# A nanobody on the helical face of a transcriptional regulator

The surface this nanobody covers lies along a helix near the C-terminus of its target, a transcriptional regulator. Acidic side chains there sit among a histidine and several nonpolar residues. The structures and binding effects described here are computational inferences, and none has been measured.

Target sequence: MKTPRRQTLENRAARLGLRLSEAGLHVKMEAANNCEAMPRWELSDGKYQDSLCGYATLAEVSEALDHKEIMAEL

Starting nanobody: QVQLQESGGGLVQAGGSLRLSCAASGRTDSIKMMAWFRQTPGKEREFVAAISTTGGVTLYADSVKGRLTISRGNAKNTVSLQMNVLKPDDTAVYYCAAFTLIDGKVEPYWGQGTQVTVSS

Computed backbone of the complex, before any changes:
Amino acid sequence: MKTPRRQTLENRAARLGLRLSEAGLHVKMEAANNCEAMPRWELSDGKYQDSLCGYATLAEVSEALDHKEIMAEL
Amino acid sequence: QVQLQESGGGLVQAGGSLRLSCAASGRTDSIKMMAWFRQTPGKEREFVAAISTTGGVTLYADSVKGRLTISRGNAKNTVSLQMNVLKPDDTAVYYCAAFTLIDGKVEPYWGQGTQVTVSS
Repeated sequence: MKTPRRQTLENRAARLGLRLSEAGLHVKMEAANNCEAMPRWELSDGKYQDSLCGYATLAEVSEALDHKEIMAEL
Repeated sequence: QVQLQESGGGLVQAGGSLRLSCAASGRTDSIKMMAWFRQTPGKEREFVAAISTTGGVTLYADSVKGRLTISRGNAKNTVSLQMNVLKPDDTAVYYCAAFTLIDGKVEPYWGQGTQVTVSS
């Protein structure tokens, strides 16, 4: 079941060519070995994830999208 | 307006470490990203690392991953860049930057820069 907050972030990601999804098993297994926190979310362009460790919260996803929007204007 | 003040630059031998600091003041409530860039003579400024307001999201240039670490400082609107295993190629002026995002518009603010020199 998707929340309005999740849907809004999915739409923001799509405008940048990215897909927001729940973190898959592969991302979680990599995170267990290489990262400080277990992700709940990932962003990808359909081929590659944008981050090795994913995101623990939707607030972090929102901040990541802020950074991507800023970097796109540079 | 946002004002930025860098500190911590200097001369260090290859293999050494430095920690840069940057403090933002002024109208800081709209800052979404703080970052470090660096510049060598004759080249464009190069992105190094960025950190979110909460510190939960970081970005790194591929060339610095594993050696340089951006973090939030203890003081509000302060960021640090820990630089380890320094190489002569890391010699540059390092600039702190802050970026606001208001109504989809990005406004950059830059510090004066701090020199880092890595000798062989």

Numbering runs sequentially along each chain, without an antibody numbering scheme. At the start, the binder's CDR2 loop gathers around target Glu63, CDR1 rests on target His67 and Ile70, and CDR3 covers the stretch from target Asp66 to Leu74. Framework Phe47 meets target Met71. Each trial changes the binder and is compared with the incumbent, the best design so far.

## The loops along the helix

Trial 1 puts tryptophan in place of Phe99, methionine in place of Leu101 and threonine in place of Val106, all in CDR3. As a result, predicted affinity decreases. The original side chains pack against target Ile70 and Leu74, Asp66, and Ile70 and Glu73, respectively. The variant has no reliable docked position, so the loss cannot be traced to a particular contact.

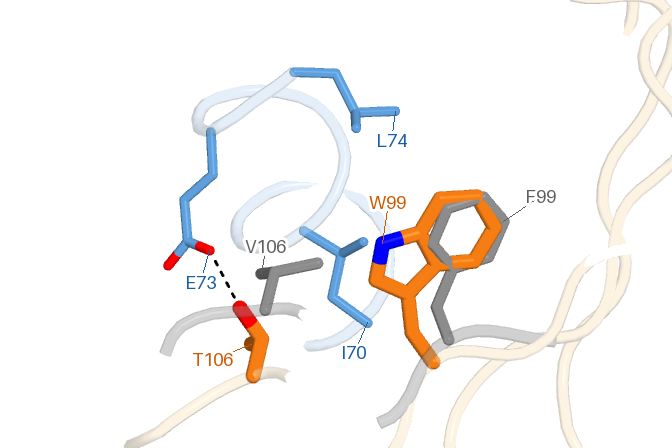
Tryptophan in place of Phe99 and threonine in place of Val106 near target Ile70, Glu73 and Leu74, with old side chains gray, new ones orange and target residues blue. Dashes in these pictures mark polar contacts in a single prediction; the discussion ignores those that don't recur across predictions.

Trial 2 has arginine in place of Thr54 and threonine in place of Val57 in CDR2, with arginine in place of Leu101. In comparison to the incumbent, this binder shows a large loss of predicted affinity. Thr54 hydrogen-bonds to target Glu63, and Val57 lies against target Glu60, Glu63 and Ala64. Arginine might seem suited to so acidic a surface, but no convincing complex forms.

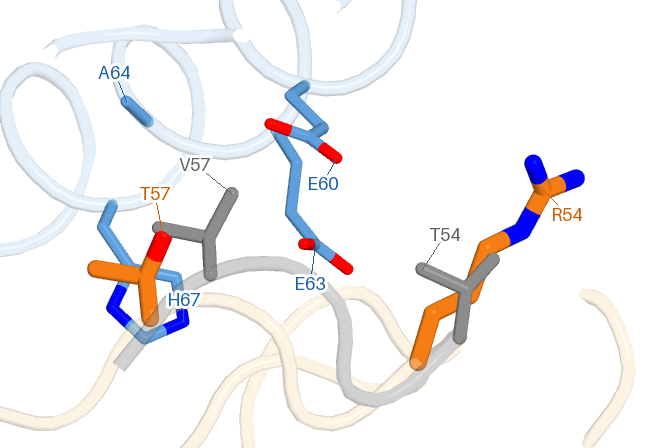
Threonine in place of Val57 and arginine in place of Thr54, near target Glu60, Glu63, Ala64 and His67.

Trial 3 combines isoleucine in place of Met33 in CDR1, asparagine in place of Ser52 in CDR2 and tryptophan in place of Phe99. The direction of predicted binding is steeply downward. Met33 covers target His67 and Ile70, while Ser52 hydrogen-bonds to target Glu63 and, through backbone, His67. The variant's placement is uncertain, leaving the cause open.

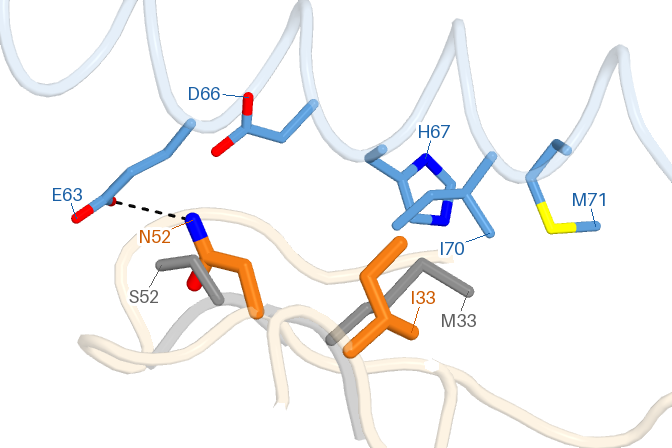
Isoleucine in place of Met33 and asparagine in place of Ser52, near target Glu63, His67 and Ile70.

## CDR1 and the middle of the helix

Trial 4 puts asparagine in place of Lys32 in CDR1. As a result, predicted affinity increases, and the variant becomes the incumbent. Lysine only grazes target Asp66, His67 and Ile70, whereas asparagine hydrogen-bonds to Asp66. The binder's Phe37 also gains contact with target Leu74, and its Leu101 with target Glu69 and Ile70. A short neutral amide apparently fits here better than a long, flexible cation.

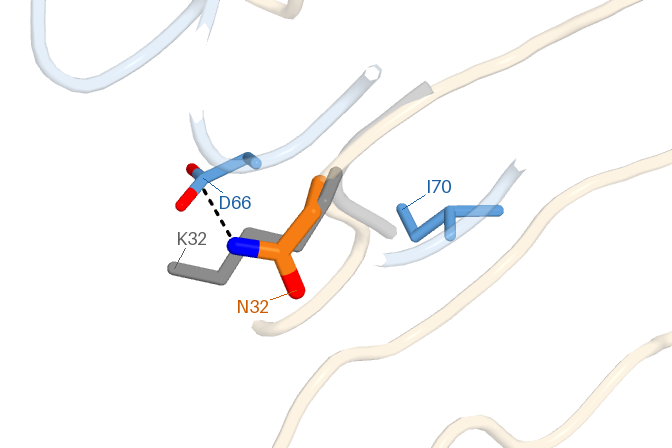
Asparagine in place of Lys32, beside target Asp66 and Ile70.

Trial 5 brings arginine in place of Thr54, threonine in place of Gly55 in CDR2 and tyrosine in place of Val106. Against the incumbent, the binder shows a large loss of expected affinity. Gly55 has no steady contact to lose, but the other changes replace residues touching target Glu63, Ile70 and Glu73. Without a dependable model of the complex, their effects cannot be separated.

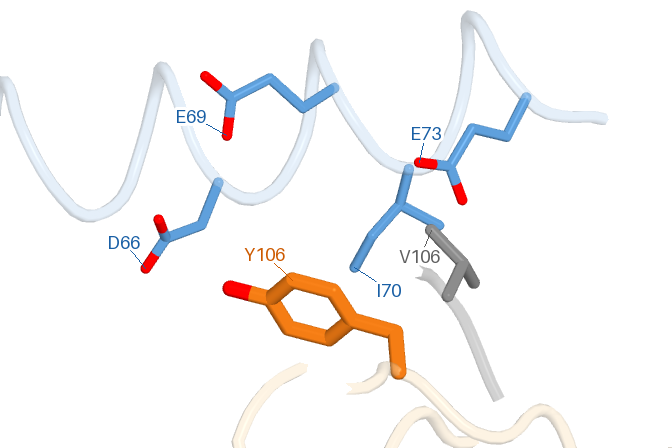
Tyrosine in place of Val106, near target Asp66, Glu69, Ile70 and Glu73.

Trial 6 has arginine in place of Met33, glycine in place of Ala50 in CDR2 and tyrosine in place of Phe99. Predicted binding moves sharply downward, and the variant finds no settled position. Ala50 only brushes target His67. Met33 and Phe99 both cover target Ile70, so adding charge and polarity over that nonpolar residue is a plausible cost.

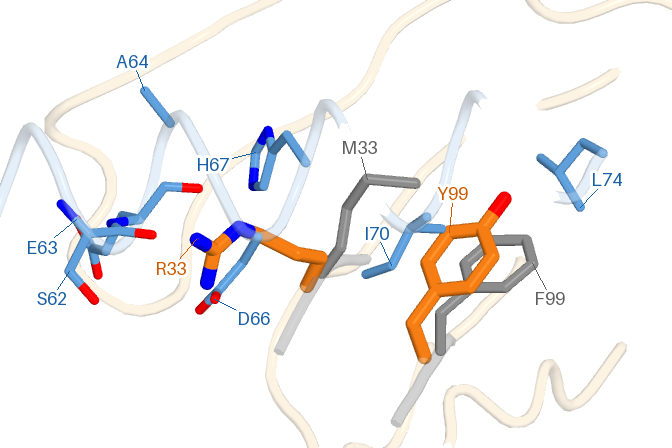
Arginine in place of Met33 and tyrosine in place of Phe99, overlaid on the earlier pose near target His67, Ile70 and Leu74.

## Between Glu63 and Glu73 of the target

Trial 7 puts isoleucine in place of Met34 in CDR1, glycine in place of Ser52 and tyrosine in place of Val106. As a result, modelled affinity increases, and all three changes are carried forward. Position 34 makes no steady target contact in either form. Gly52 keeps the backbone hydrogen bond to target His67 but gives up serine's hold on Glu63.

Tyr106 retains valine's packing on target Ile70 and Glu73, lies against and hydrogen-bonds to Glu69, and forms a backbone hydrogen bond with Glu73. The binder's Leu101 meanwhile loses its contacts. A broad ring with a hydroxyl suits this mixed surface, though the gain belongs to the combination: tyrosine was also present in trial 5.

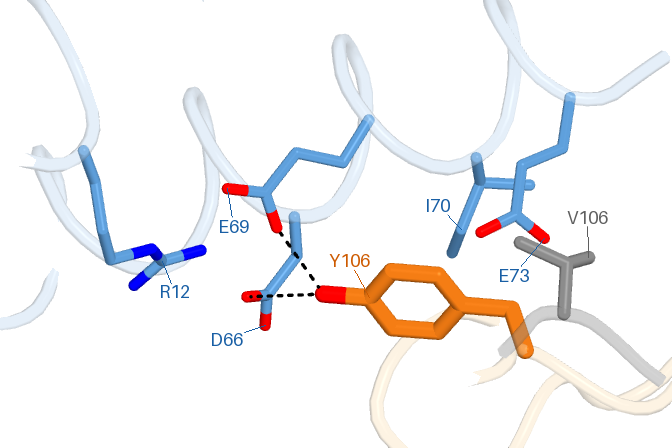
Tyrosine in place of Val106, among target Arg12, Asp66, Glu69, Ile70 and Glu73.

Trial 8 has tryptophan in place of Thr53 in CDR2. In comparison to the incumbent, the binder shows a loss of predicted affinity. Threonine hydrogen-bonds to target Glu63, which tryptophan hardly reaches. Binder residues 55 to 57 gain backbone hydrogen bonds to that glutamate, but Thr54 stops packing on it and Val57 leaves target Tyr55. The bulky ring seems to shift the loop into a poorer fit, despite the new bonds.

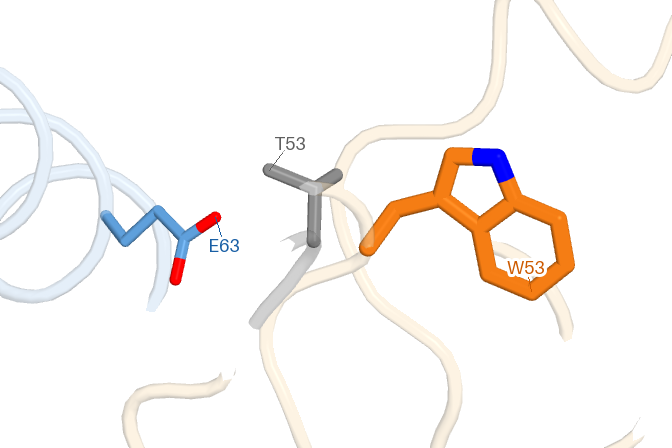
Tryptophan in place of Thr53, beside target Glu63.

Trial 9 places arginine in the stead of Tyr106. The direction of predicted binding is steeply downward, with no credible docked arrangement. This lone change removes the ring that spans target Glu69, Ile70 and Glu73. Positive charge evidently cannot replace its shape and hydrogen bonding, even between glutamates.

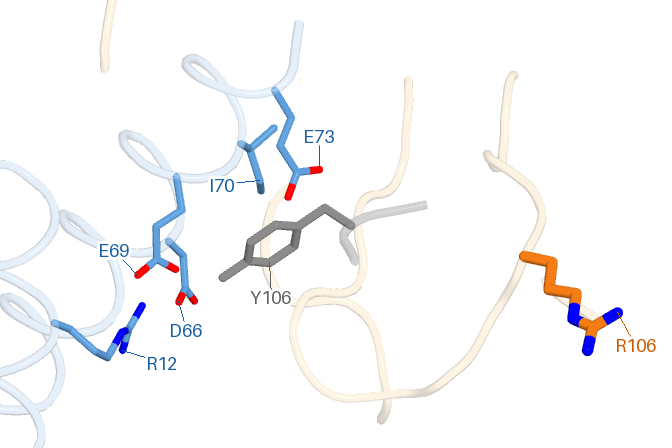
Arginine in place of Tyr106, overlaid on the earlier pose near target Glu69, Ile70 and Glu73.

Trial 10 puts histidine in place of Asn32, valine in place of Met33 and threonine in place of Val57. As a result, expected affinity falls greatly. At stake are the hydrogen bond to target Asp66, the cover over target His67 and Ile70, and Val57's packing, which now extends from target Tyr55 to His67. The variant cannot be placed with confidence, so which loss matters is unknown.

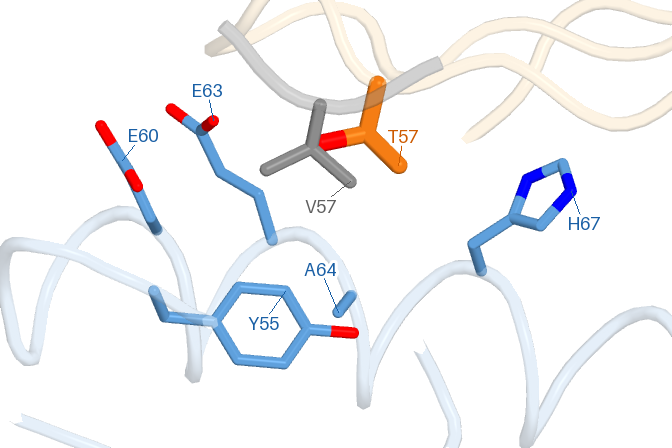
Threonine in place of Val57, near target Tyr55, Glu60, Glu63, Ala64 and His67.

## CDR2 and its neighbors

Trial 11 combines arginine in place of Thr54, threonine in place of Gly55 and phenylalanine in place of Leu59, all in CDR2. Relative to the incumbent, the binder shows a gain in predicted affinity and takes over that role. Arg54 keeps packing and backbone bonding to target Glu63 but loses threonine's side-chain bond. Thr55 supplies one, adds a backbone bond and packs on target Ala59, Glu60 and Glu63, where glycine made only glancing contact with Glu63. Leu59 touched target Met71, while Phe59 lies across target Glu63, Ala64 and His67.

Elsewhere, binder Phe47 gains target His67 and Thr53 makes a backbone bond to Glu63. The bonds from binder Asn32 and Gly52 disappear, as does Val57's contact with target Tyr55. The same changes at 54 and 55 fared badly in trial 5, so their value probably depends on neighbors such as Phe59 or Gly52.

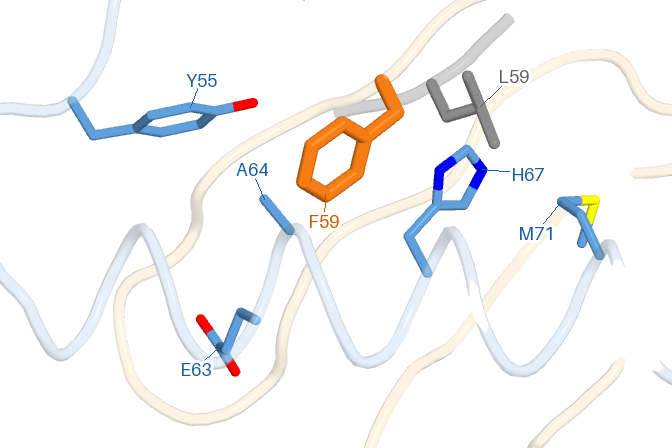
Phenylalanine in place of Leu59, near target Glu63, Ala64, His67 and Met71.

Trial 12 has leucine in place of Thr53, tyrosine in place of Thr55 and tyrosine in place of Phe59. Computed binding heads sharply downward. All three original residues touch target Glu63, and larger side chains may crowd the loop there, although the variant yields no trustworthy complex to confirm this.

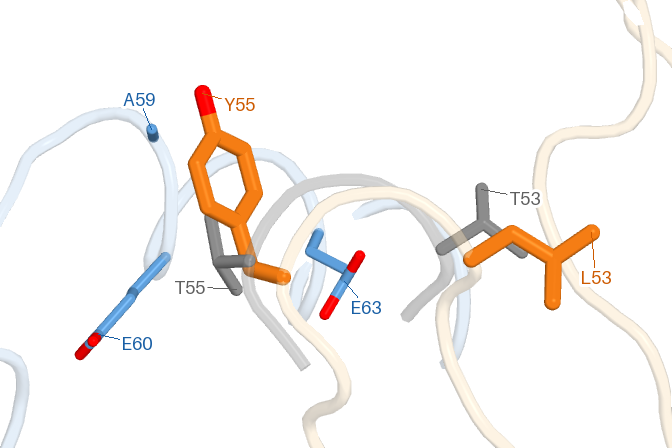
Tyrosine in place of Thr55 and leucine in place of Thr53, near target Ala59, Glu60 and Glu63.

Trial 13 puts proline in place of Arg54, valine in place of Phe59 and leucine in place of Phe99. As a result, predicted affinity decreases greatly, and the docking becomes uncertain. Proline lacks the backbone NH with which position 54 can bond to target Glu63, and the other changes remove rings from target His67 and Ile70. Any of these could contribute.

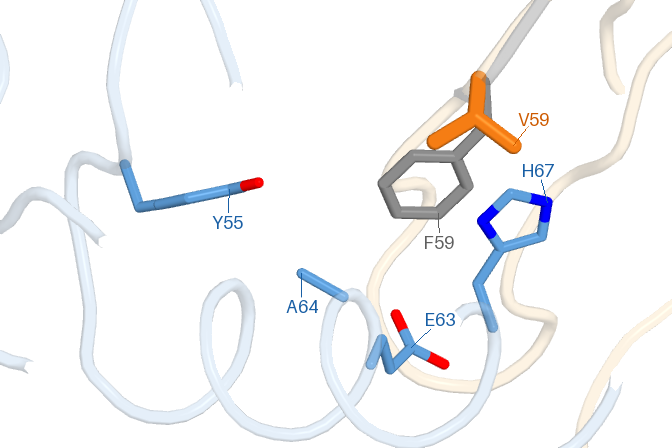
Valine in place of Phe59, overlaid on the earlier pose near target Glu63, Ala64 and His67.

Trial 14 brings histidine in place of Asn32, leucine in place of Thr53 and valine in place of Phe99. Compared with the incumbent, the binder shows a loss of modelled affinity. His32 packs on and hydrogen-bonds to target Asp66, which asparagine now only skims, and Val99 still touches target Ile70. However, Leu53 loses the backbone bond to target Glu63, Phe59 slips off that residue, and Tyr106 loses its backbone bond to target Glu73. These losses appear to outweigh the gains, which include new packing by binder Phe37 and Val57.

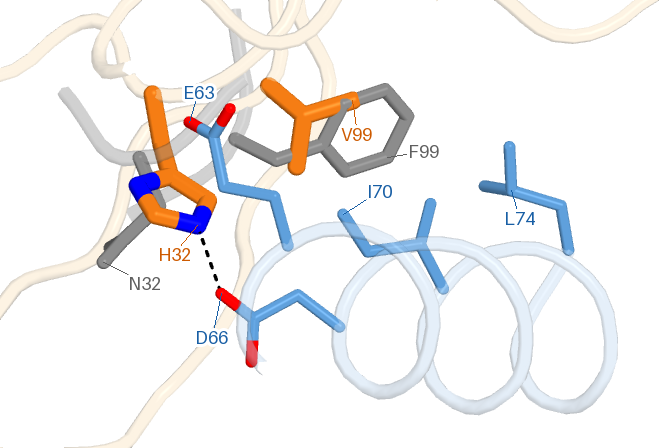
Histidine in place of Asn32 and valine in place of Phe99, near target Glu63, Asp66, Ile70 and Leu74.

Trial 15 has leucine in place of Ala50, aspartate in place of Gly52 and tyrosine in place of Phe99. The predicted effect on binding is strongly downward, and no well-defined complex emerges. Ala50 and Gly52 sit at the fringes of target His67 and Glu63, respectively, and Phe99 rests on target Ile70. Crowding, or repulsion between aspartate and Glu63, is a possible explanation.

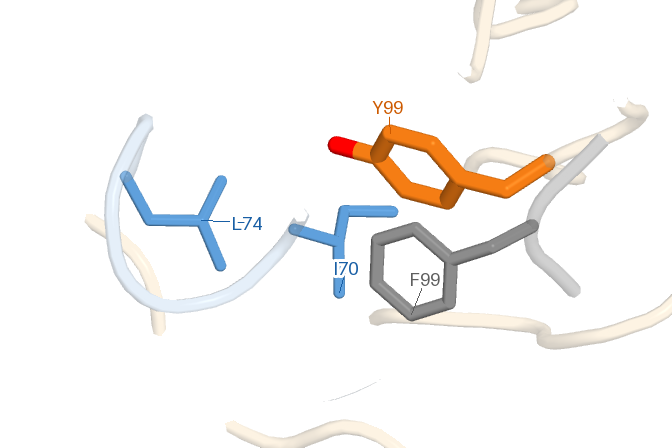
Tyrosine in place of Phe99, near target Ile70 and Leu74.

## CDR3 and the flanks of the site

Trial 16 puts arginine in place of Lys105 in CDR3. As a result, predicted affinity holds about level, and the incumbent stays. Either cation merely brushes target Glu73, consistent with a peripheral position.

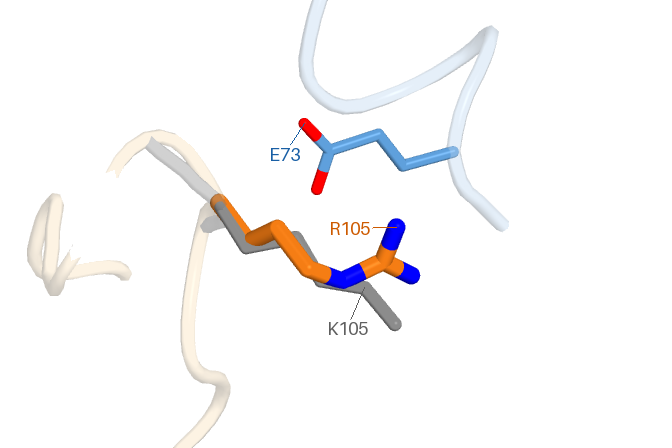
Arginine in place of Lys105, near target Glu73.

Trial 17 has aspartate in place of Glu107 in CDR3. In comparison to the incumbent, the binder shows essentially no change in expected affinity and is not adopted. Neither acid makes steady contact with the target.

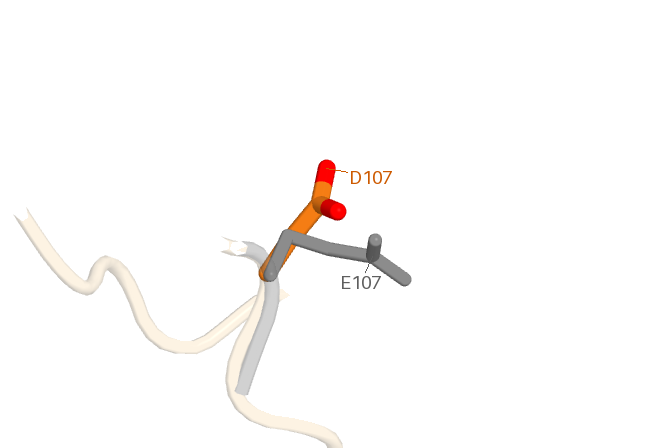
Aspartate in place of Glu107, with no target residue close enough to draw.

Trial 18 combines tyrosine in place of Thr55, isoleucine in place of Val57 and valine in place of Tyr106. The direction of predicted binding is downward. Tyr55 preserves threonine's packing and backbone bond but not its side-chain bond to target Glu63. Val106 still meets target Ile70 and Glu73, yet lacks tyrosine's hydrogen bonds to Asp66, Glu69 and Glu73. Ile57 adds packing on target Glu60 and a backbone bond to Glu63, but this and gains elsewhere seem insufficient to compensate.

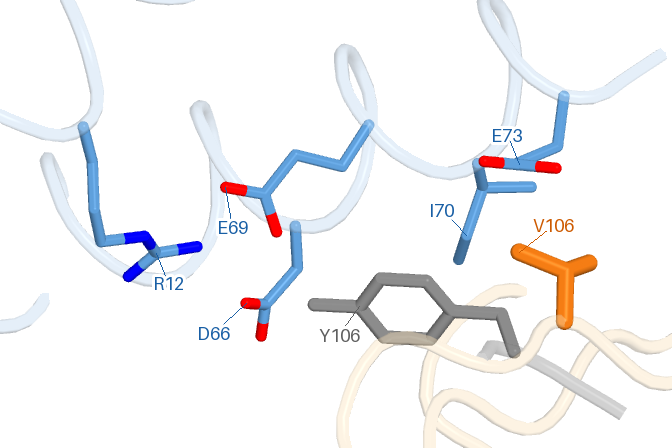
Valine in place of Tyr106, near target Asp66, Glu69, Ile70 and Glu73.

Trial 19 puts arginine in place of Thr53, leucine in place of Phe59 and histidine in place of Tyr106. As a result, predicted affinity drops greatly. Arg53 keeps the backbone bond to target Glu63, but Leu59 retains only target His67, and His106 makes no steady contact. Thinner coverage at both ends of the site is the likely cause.

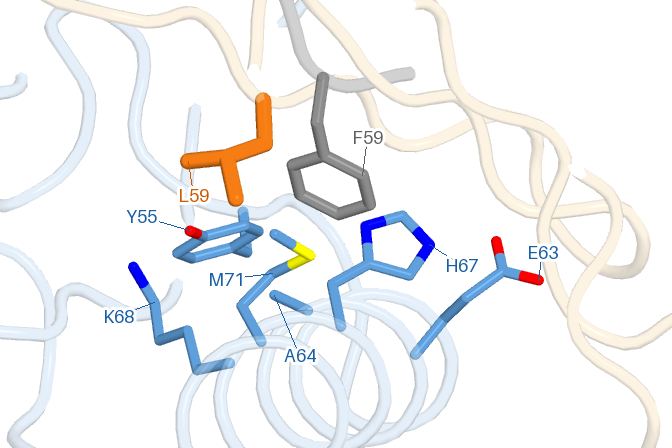
Leucine in place of Phe59, near target Glu63, Ala64, His67 and Met71.

## What the helix asks of a binder

The best design comes from trial 11. It differs from the start by Asn32, Ile34, Gly52, Arg54, Thr55, Phe59 and Tyr106. Its predicted binding is far better, though the modelled interface is only moderately certain.

Best design: QVQLQESGGGLVQAGGSLRLSCAASGRTDSINMIAWFRQTPGKEREFVAAIGTRTGVTFYADSVKGRLTISRGNAKNTVSLQMNVLKPDDTAVYYCAAFTLIDGKYEPYWGQGTQVTVSS

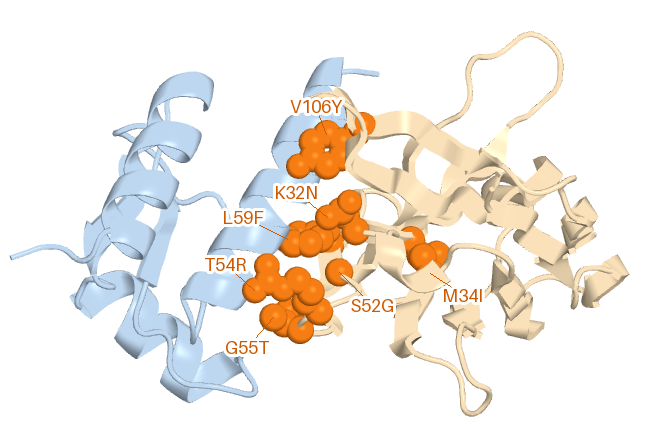
The final complex, with the target pale blue, the binder pale orange and side chains that differ from the start as orange spheres.

The predictions favor a CDR2 that surrounds target Glu63 with backbone hydrogen bonds from positions 53 to 55, with small hydroxyl-bearing threonines at 53 and 55. They favor nonpolar cover along the helix: binder Phe59 over target Ala64 and His67, Met33 and Phe99 over Ile70, and framework Phe47 and Phe37 against Met71 and Leu74. Several of these preferences rest on combined changes. At position 106, tyrosine is preferred, its ring packing on the helix and its hydroxyl suited to target Asp66 and Glu69. Asparagine does better than lysine at 32, although its bond to Asp66 does not persist.

The predictions argue against bulk at 53, against giving up the tyrosine at 106, and against adding positive charge simply because the target is acidic. Conservative changes at 105 and 107 make little difference.